# Antibody Fv variants against a bacterial ATP synthase F1 delta/epsilon protein

The target was a bacterial ATP synthase F1 complex delta/epsilon subunit N-terminal domain-containing protein.

Target sequence: MIIKLVLPYRTILDQPVDKISAPGTEGHFQVLPRHIDVVWSLQPGIMTLTSDNLETYYAIQRGTLVKEGDTVYVSTLQAVKGESLEKLHQTLSENYQQQDEREKKANDVLVKLETDTIRRFMEIES

Starting Fv, numbered sequentially along each chain: VH: QVQLVQSGAEVKKPGASVKVSCKAFGYTFTDYIMHWVRQAPGQGLEWVGWIDLFNGQFRYAQKFQGRVTMTRDTSISTAYMELSRLRSDDTAVYYCARQGIFISTGLDSWGQGTMVTVSS VL: DIQMTQSPSSVSASVGDRVTIACQASQYISSFLNWYQQRPGKAPQLLIYKASNLQSGVPSRFSGSGSGTDFTLTINSLQPEDFATYYCQQSYSRRLTFGGGTKLEIK

Structure prediction before any mutation:
């Protein structure tokens, strides 16, 4: 299974992965290689990537996860790699306290990212 | 400009250990994974292992498990590979190589190599 | 571990020739295959990443293709500096493996 982690202006991950745990709007969920194709809305939280029994952690913002065959696209406004869960929780909490105006601009960009991600998924089915 | 500078050639006896250093210049050291690759005289490339310079996670090739240790000192942007219980067939040039920003971009910068000779 | 098989092990060619080098993986690796050039006495240098993408500064006479298990490096119109050893390498596994190499020699 391949993860592509996409920000508004760049991709920051393109790599094999065995398992993804992500913060869905209705709770955390896990994606495995044989999981059916899905579209999930993401809330701010910690995404965990497992590969070769090693876990890596990313604080992500709002976004969308799309599994399309063997590829998982995670589109989000911001992603920060963590040294540990504790430090990453602190980073996420601090970033979240700060901006109504920044959040408005981020929401506009997020809508475009989600639309582009969903359109790519829907084009496969049309 | 990205540059990886390795420590000088070493001559060791069987049973000894060697520690090779790799100092990085021109980029943010902790953003990348460092690989170690060796090449015996007249032979092909052999992957030894990698270390994630941000979090210290690592993986070693099976034949080196128990004999190799990869470390880093982020304060001086330097990665290390230590190989213990040396044998004559460990004679090789040892390269450090930076993995590009994605795993899919390969090993995009290489050190000049460190010759390690193991002889009695 | 994923085994990588290169063929041929050596090839003789003249300046201006087209050369094709093959690389086969023992299992599915998607497009996570890289190609390196190593000149005598030098460190390897990345030529192509993710099967078909030229690394910055690599001449357009180099091209790569393939997906899954079968991959090809093609060198069009060989130049004197292209006489070197070429290695493929998979990065689909966290445990990287290299092909045995292909030595390209001048006729």
């Amino acid at each position: 299974m391949i993860i592509k982690l996409v920000l508004p202006y760049r991709t920051i991950l393109d790599q094999p992965v065995d398992k993804i745990s992500a913060p869905g709007t209705e709770g955390h969920f896990q994606v495995l290689p044989r999981h059916i194709d899905v579209v999930w809305s993401l809330q701010p939280g910690i995404m965990t990537l497992t590969s070769d029994n090693l876990e890596t952690y990313y604080a992500i913002q709002r976004g969308t996860l799309v599994k399309e065959g063997d590829t998982v696209y995670v589109s989000t406004l911001q992603a920060v790699k963590g040294e540990s869960l504790e430090k990453l929780h602190q980073t996420l909490s601090e970033n979240y306290q700060q901006q109504d105006e920044r959040e408005k601009k981020a929401n506009d960009v997020l809508v475009k990212l989600e639309t582009d991600t969903i359109r790519r998924f829907m084009e496969i089915e049309s | 400009q990205v540059q990886l500078v390795q420590s000088g050639a070493e001559v060791k006896k069987p049973g000894a250990s060697v520690k090779v250093s790799c100092k990085a210049f021109g980029y943010t050291f902790t953003d990348y994974i460092m690989h170690w690759v060796r090449q015996a005289p007249g032979q092909g490339l052999e992957w030894v292992g990698w270390i994630d310079l941000f979090n210290g996670q690592f993986r070693y090739a099976q034949k080196f498990q128990g004999r190799v240790t990869m470390t880093r000192d982020t304060s001086i942007s330097t990665a290390y590979m230590e190989l213990s219980r040396l044998r004559s067939d460990d004679t090789a040039v040892y390269y450090c190589a930076r993995q590009g920003i994605f795993i899919s971009t390969g090993l995009d910068s290489w050190g000049q190599g460190t010759m390690v000779t193991v002889s009695s | 571990d994923i085994q990588m098989t290169q063929s041929p092990s050596s090839v003789s060619a003249s300046v201006g020739d087209r050369v094709t080098i093959a690389c086969q993986a023992s299992q599915y690796i998607s497009s996570f295959l890289n190609w390196y050039q190593q000149r005598p006495g030098k460190a390897p240098q990345l030529l192509i990443y993710k099967a078909s993408n030229l690394q910055s500064g690599v001449p357009s006479r180099f091209s790569g293709s393939g997906s899954g298990t079968d991959f090809t490096l093609t060198i069009n119109s060989l130049q004197p500096e292209d006489f070197a050893t070429y290695y493929c390498q998979q990065s689909y596994s966290r445990r990287l493996t290299f092909g045995g190499g292909t030595k390209l020699e001048i006729k």

All structures and binding effects were computed rather than measured, and only experiments could confirm them.

## The target strand around D14

Step 1, VH F102D, was predicted to improve binding. The phenylalanine in CDR-H3 had lain along target T11, I12, L13 and D14. The aspartate gave up much of that surface but hydrogen-bonded to the backbone of target D14, and VH S104 gained a bond to the same backbone. A large aromatic ring was apparently not the best match for this strand. The variant became the incumbent, the design on which further replacements were made.

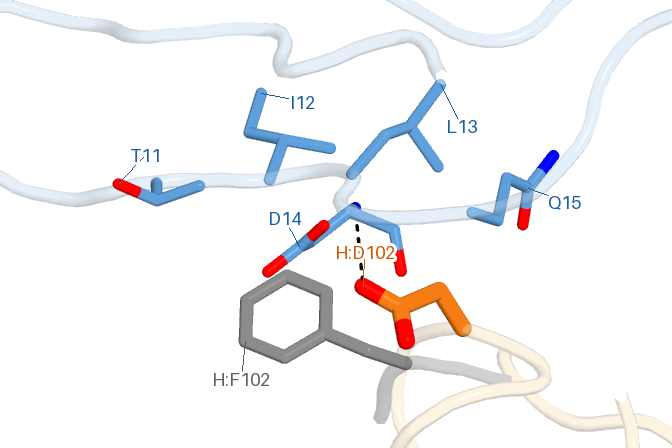
VH F102D beside target T11 to Q15, with the old side chain in gray, the new one in orange and target residues in blue. These views use one predicted model apiece and draw its polar contacts as dashes; some don't hold up in repeat predictions, and the text doesn't count them.

Step 2, VL K50L, gave a large predicted loss and was discarded. The CDR-L2 lysine had formed a salt bridge with target D14, and with leucine the Fv could not be placed reliably on the target. Leucine cannot pair with a carboxylate, so the missing charge was a plausible cause.

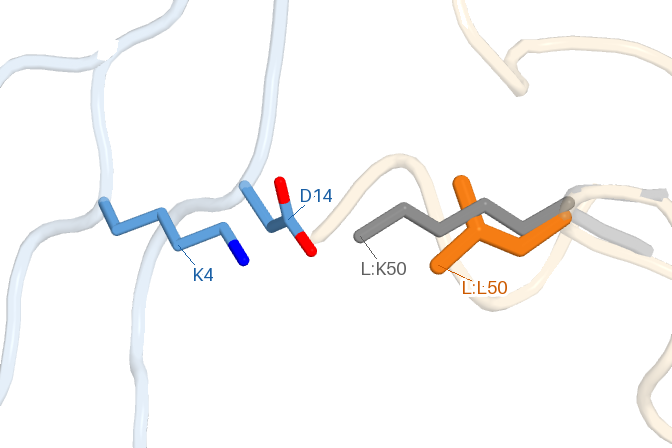
VL K50L, overlaid on the earlier design's pose, with target K4 and D14.

## CDR-H2 and its surroundings

In step 3, VH F54R was disfavored by the calculation, and the incumbent stood. The phenylalanine had rested against target K81, G82 and E83. Arginine kept G82 and E83 but lost K81, and the hydrogen bond from VL R94 to target S51 also disappeared. A positive side chain may have been a poor neighbor for the target lysine.

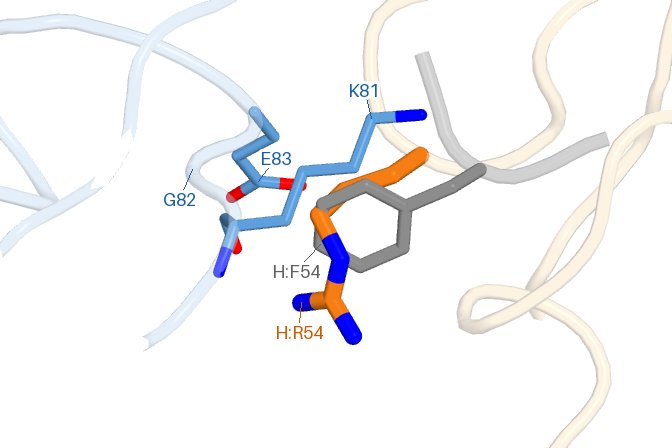
VH F54R with target K81, G82 and E83.

Step 4, VH F58Y, left predicted binding essentially unchanged and was not carried forward. Either ring only grazed target L54, so the added hydroxyl probably had little to act on.

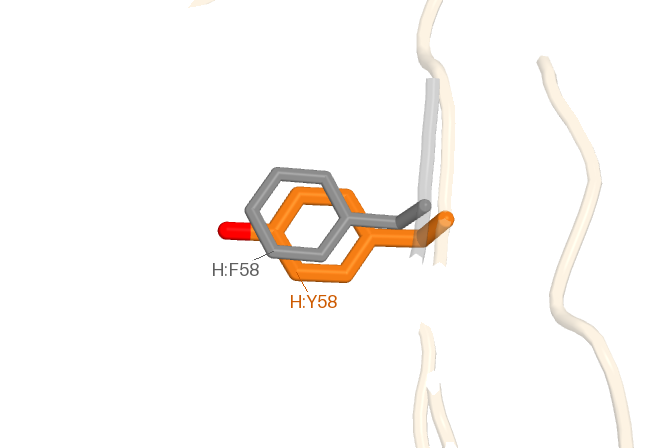
VH F58Y, with no target residue near enough to be drawn.

The predicted effect of step 5, VH D52E, was negative. Glutamate preserved the salt bridge with target K81, but VH D102 lost its packing against target D14 and VL R94 its hydrogen bond to target S51. Accommodating the extra methylene may have shifted the Fv enough to loosen distant contacts. The aspartate was retained.

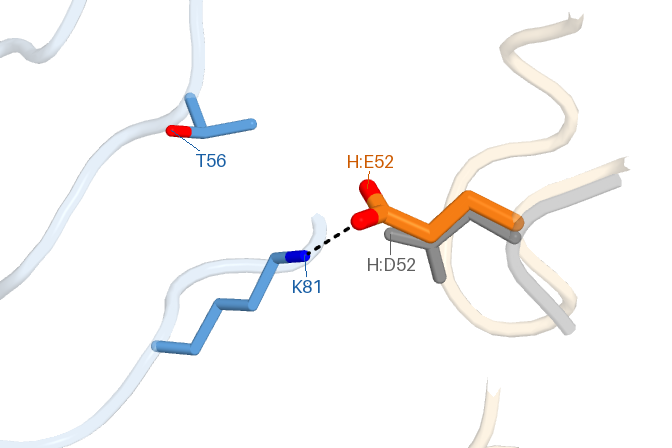
VH D52E with target T56 and K81.

Step 6, VH Q57W+I101M, was predicted to impair binding severely and was dropped. VH Q57 had touched target L54 and hydrogen-bonded to the backbone of target E55, while VH I101 in CDR-H3 had made no consistent contact. The variant yielded no trustworthy binding geometry. Tryptophan may have been too bulky for its site, but the effects of the two replacements could not be separated.

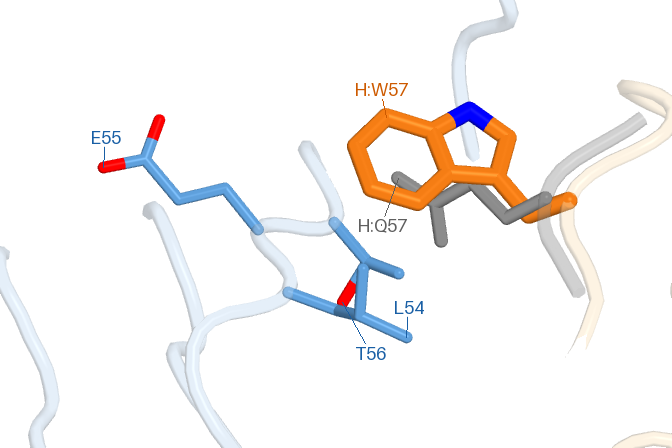
VH Q57W with target L54, E55 and T56.

With VH F54L+I103Q in step 7, the modelled interface improved, and this pair entered the incumbent. Leucine covered target K81, G82 and E83 as phenylalanine had. VH I103 had simply leaned on target Q15, whereas the glutamine also reached target P16 and bonded to Q15 through its own backbone. VH N55 gained contact with target E83, VH S104 traded its bond to the target D14 backbone for packing, and VL R94 lost target S51. The benefit could not be assigned to either replacement alone.

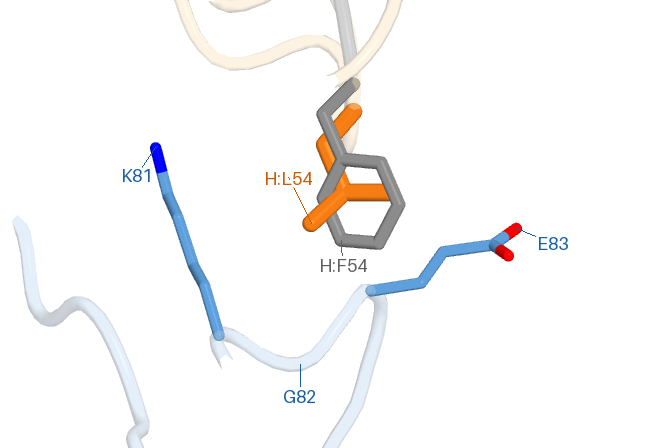
VH F54L with target K81, G82 and E83.

## The tip of CDR-H3

Step 8, VH Q103R, was neutral in the calculation, so glutamine stayed. Arginine kept the contacts with target Q15 and added hydrogen bonds to target S51 and the backbone of target P16. Other packing shifted both ways: VH I101 reached target K81, for example, while VH D102 lost target Q15. The additional hydrogen bonds brought no net advantage, perhaps because desolvating and ordering a long charged side chain offset them.

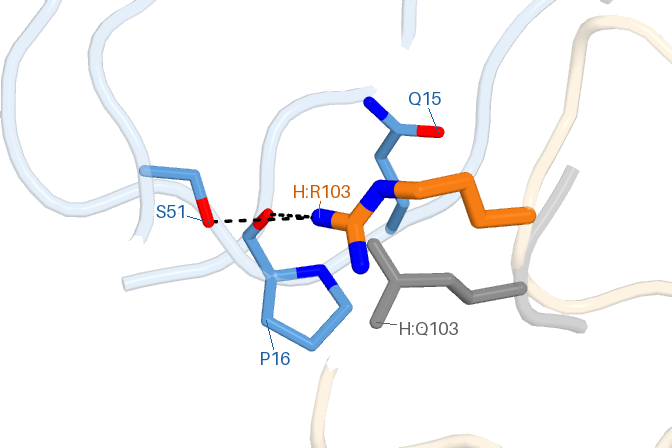
VH Q103R with target Q15, P16 and S51.

Step 9, VH D102I, produced neither a predicted gain nor a loss, and aspartate was kept. It had contacted target L13, D14 and Q15 and bonded to the D14 backbone. Isoleucine instead lay against target T11, I12 and D14, while VH S104 gained a hydrogen bond to D14. Together with step 1, this suggested that the site accepted either a polar or a nonpolar side chain more compact than phenylalanine.

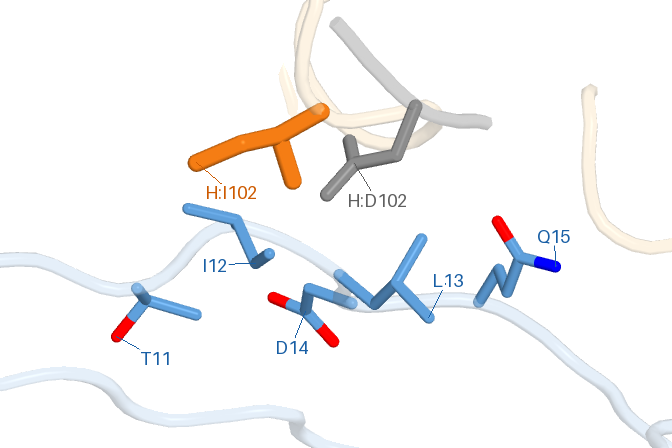
VH D102I with target T11 to Q15.

## Around target D52 to T56 and K81 to E83

In step 10, VH N55Q, the modelled interface deteriorated, and the incumbent was unchanged. The CDR-H2 asparagine had touched only target E83. Glutamine also reached target T56 and K81 and hydrogen-bonded to the backbone of target G82. These richer contacts did not explain the loss.

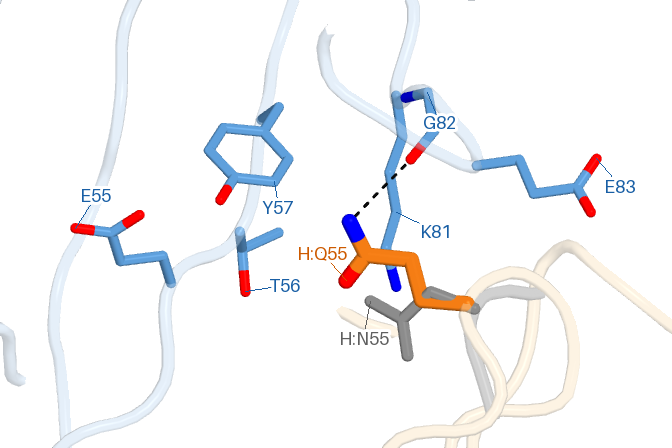
VH N55Q with target E55 to Y57 and K81 to E83.

Step 11, VH D52E + VL R95V, was strongly disfavored by the calculation and was rejected. Glutamate again kept the salt bridge to target K81, but valine in CDR-L3 abolished the one between VL R95 and target D52. VH Q57 also slipped away from target L54. The loss exceeded that of step 5, which suggested a cost for removing the arginine, although VL R95V was never tested alone and the incumbent had since changed.

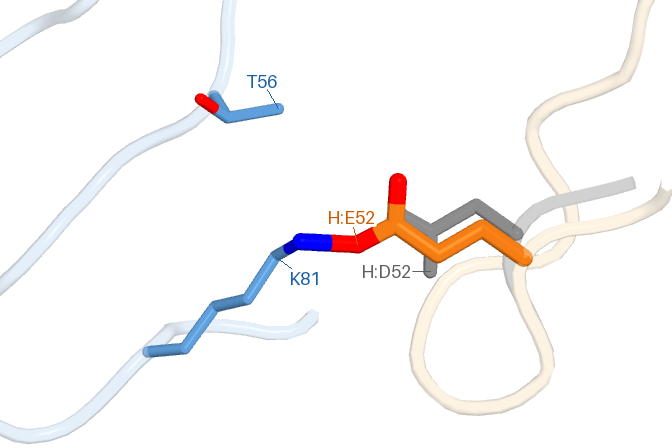
VH D52E, from the paired replacement, with target T56 and K81.

Step 12, VH Q57K, made no appreciable difference to predicted binding and was not adopted. Like glutamine, lysine lay against target L54 and hydrogen-bonded to the backbone of target E55. A long, flexible side chain ending in a donor appeared sufficient, with or without a charge.

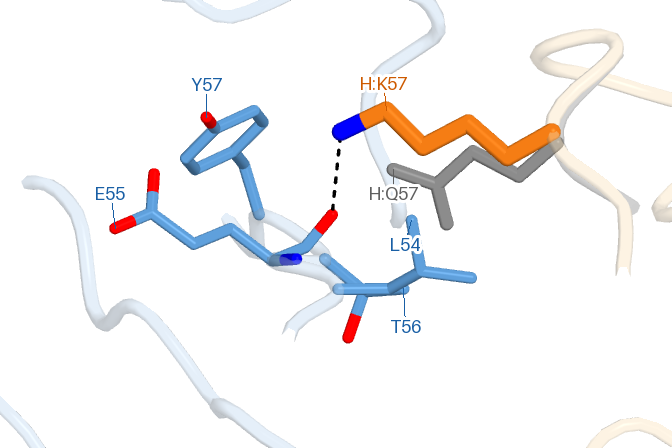
VH Q57K with target L54 to Y57.

Step 13, VH I33Y, gave a predicted gain and became the incumbent. The CDR-H1 isoleucine had scarcely reached target K81, whereas tyrosine hydrogen-bonded to it. VH I101 also settled against that lysine, and VL K50 gained a bond to the target D14 backbone, although VH Q103 lost its packing with target Q15 and P16. The longer reach and hydroxyl of tyrosine probably helped enclose a lysine already paired with VH D52.

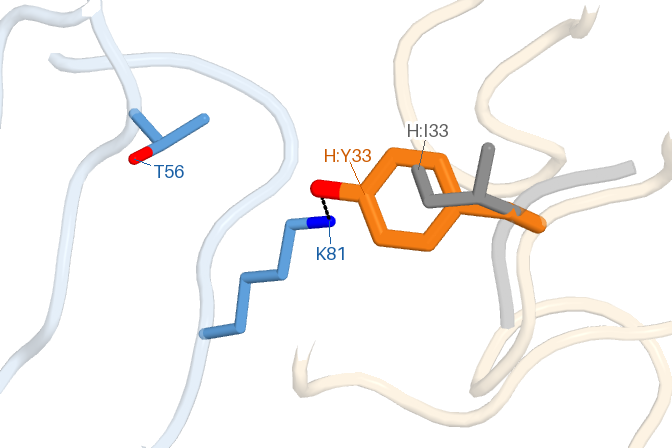
VH I33Y with target T56 and K81.

## The N-terminal side of CDR-H3 and other loops

Step 14, VH I101V + VL R94N, had a strongly negative predicted effect and was set aside. VH I101 had by now nestled among target L13, Y58 and K81, and the shorter valine only skimmed that area. Asparagine at VL 94 still touched target D52 and bonded to the target S51 backbone, but lacked the arginine's bond to the backbone of target P16. Either shortened side chain, or both, could have been responsible.

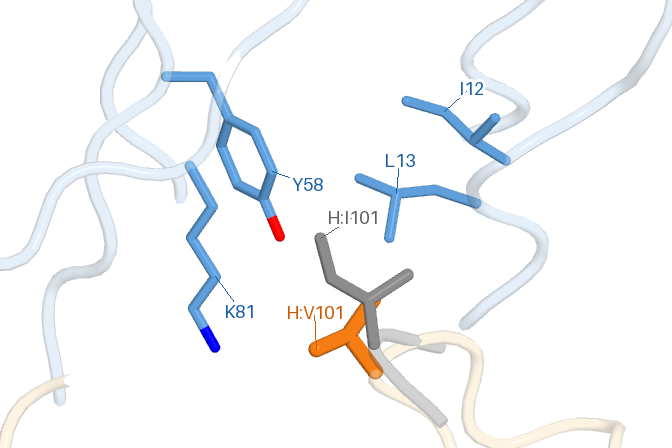
VH I101V with target I12, L13, Y58 and K81.

Step 15, VH Q57N+I101F, was predicted to impair binding, and the incumbent held. Asparagine preserved the glutamine's contacts with target L54 and E55, and phenylalanine kept those of isoleucine while adding target I12. The contacts therefore offered no clear explanation, and neither replacement was isolated.

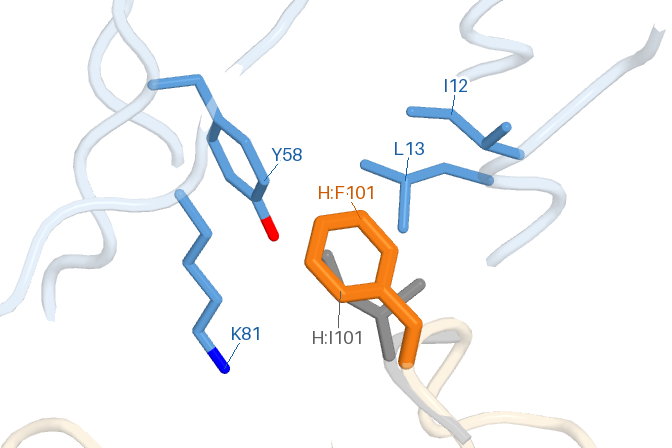
VH I101F with target I12, L13, Y58 and K81.

With VH G100L+D102I in step 16, the modelled interface deteriorated sharply, and the pair was not kept. Neither glycine nor leucine at VH 100 made lasting contact with the target. The isoleucine touched only target I12, and the hydrogen bonds from VH 102 to target D14 and from VH Q103 to target Q15 were lost. Because VH D102I alone had been neutral on an earlier incumbent, G100L was the likelier cause, perhaps through distortion of a loop shape that needed glycine.

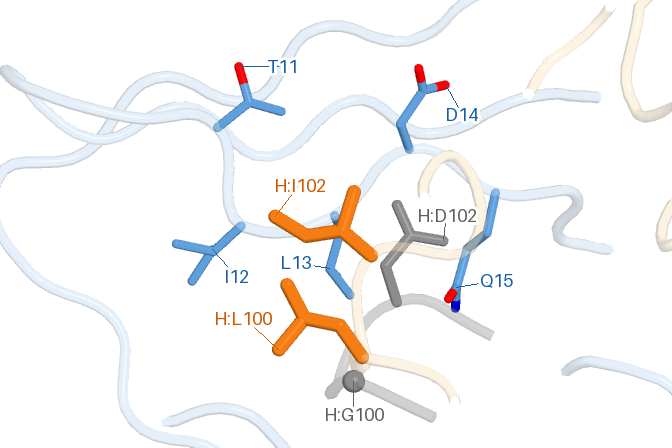
VH G100L+D102I with target T11 to Q15.

## The interface as a whole

The best design of the series was the incumbent from step 13, carrying VH I33Y+F54L+F102D+I103Q. Its predicted binding was far better than that of the starting Fv, and its interface was modelled with confidence.

Final Fv: VH: QVQLVQSGAEVKKPGASVKVSCKAFGYTFTDYYMHWVRQAPGQGLEWVGWIDLLNGQFRYAQKFQGRVTMTRDTSISTAYMELSRLRSDDTAVYYCARQGIDQSTGLDSWGQGTMVTVSS VL: DIQMTQSPSSVSASVGDRVTIACQASQYISSFLNWYQQRPGKAPQLLIYKASNLQSGVPSRFSGSGSGTDFTLTINSLQPEDFATYYCQQSYSRRLTFGGGTKLEIK

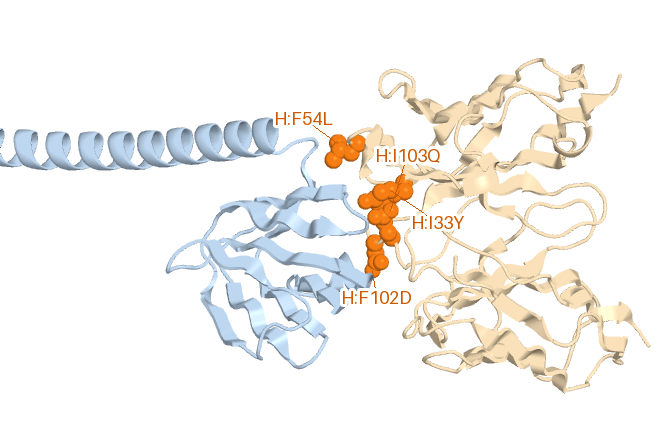
The whole final complex, with the target in pale blue, the Fv in pale orange and side chains that differ from the start as orange spheres.

The predictions favored a binder that surrounded target K81, with a short acid at VH 52, a hydrogen-bonding tyrosine at VH 33 and nonpolar side chains at VH 54 and 101. Along target L13 to P16, they favored lysine at VL 50 opposite target D14, a compact residue at VH 102 and a long polar one at VH 103. Near target D52 to E55, glutamine or lysine served at VH 57, alongside VH W50 and R59, which were never varied.

The calculation disfavored arginine at VH 54, lengthening of VH D52 or N55, and leucine at VL 50. Evidence from paired replacements also argued for keeping VH G100 and I101, avoiding tryptophan or asparagine at VH 57, and retaining VL R94 and R95, although R95 made no steady contact in the final model. Extra contacts alone did not reliably bring a predicted gain.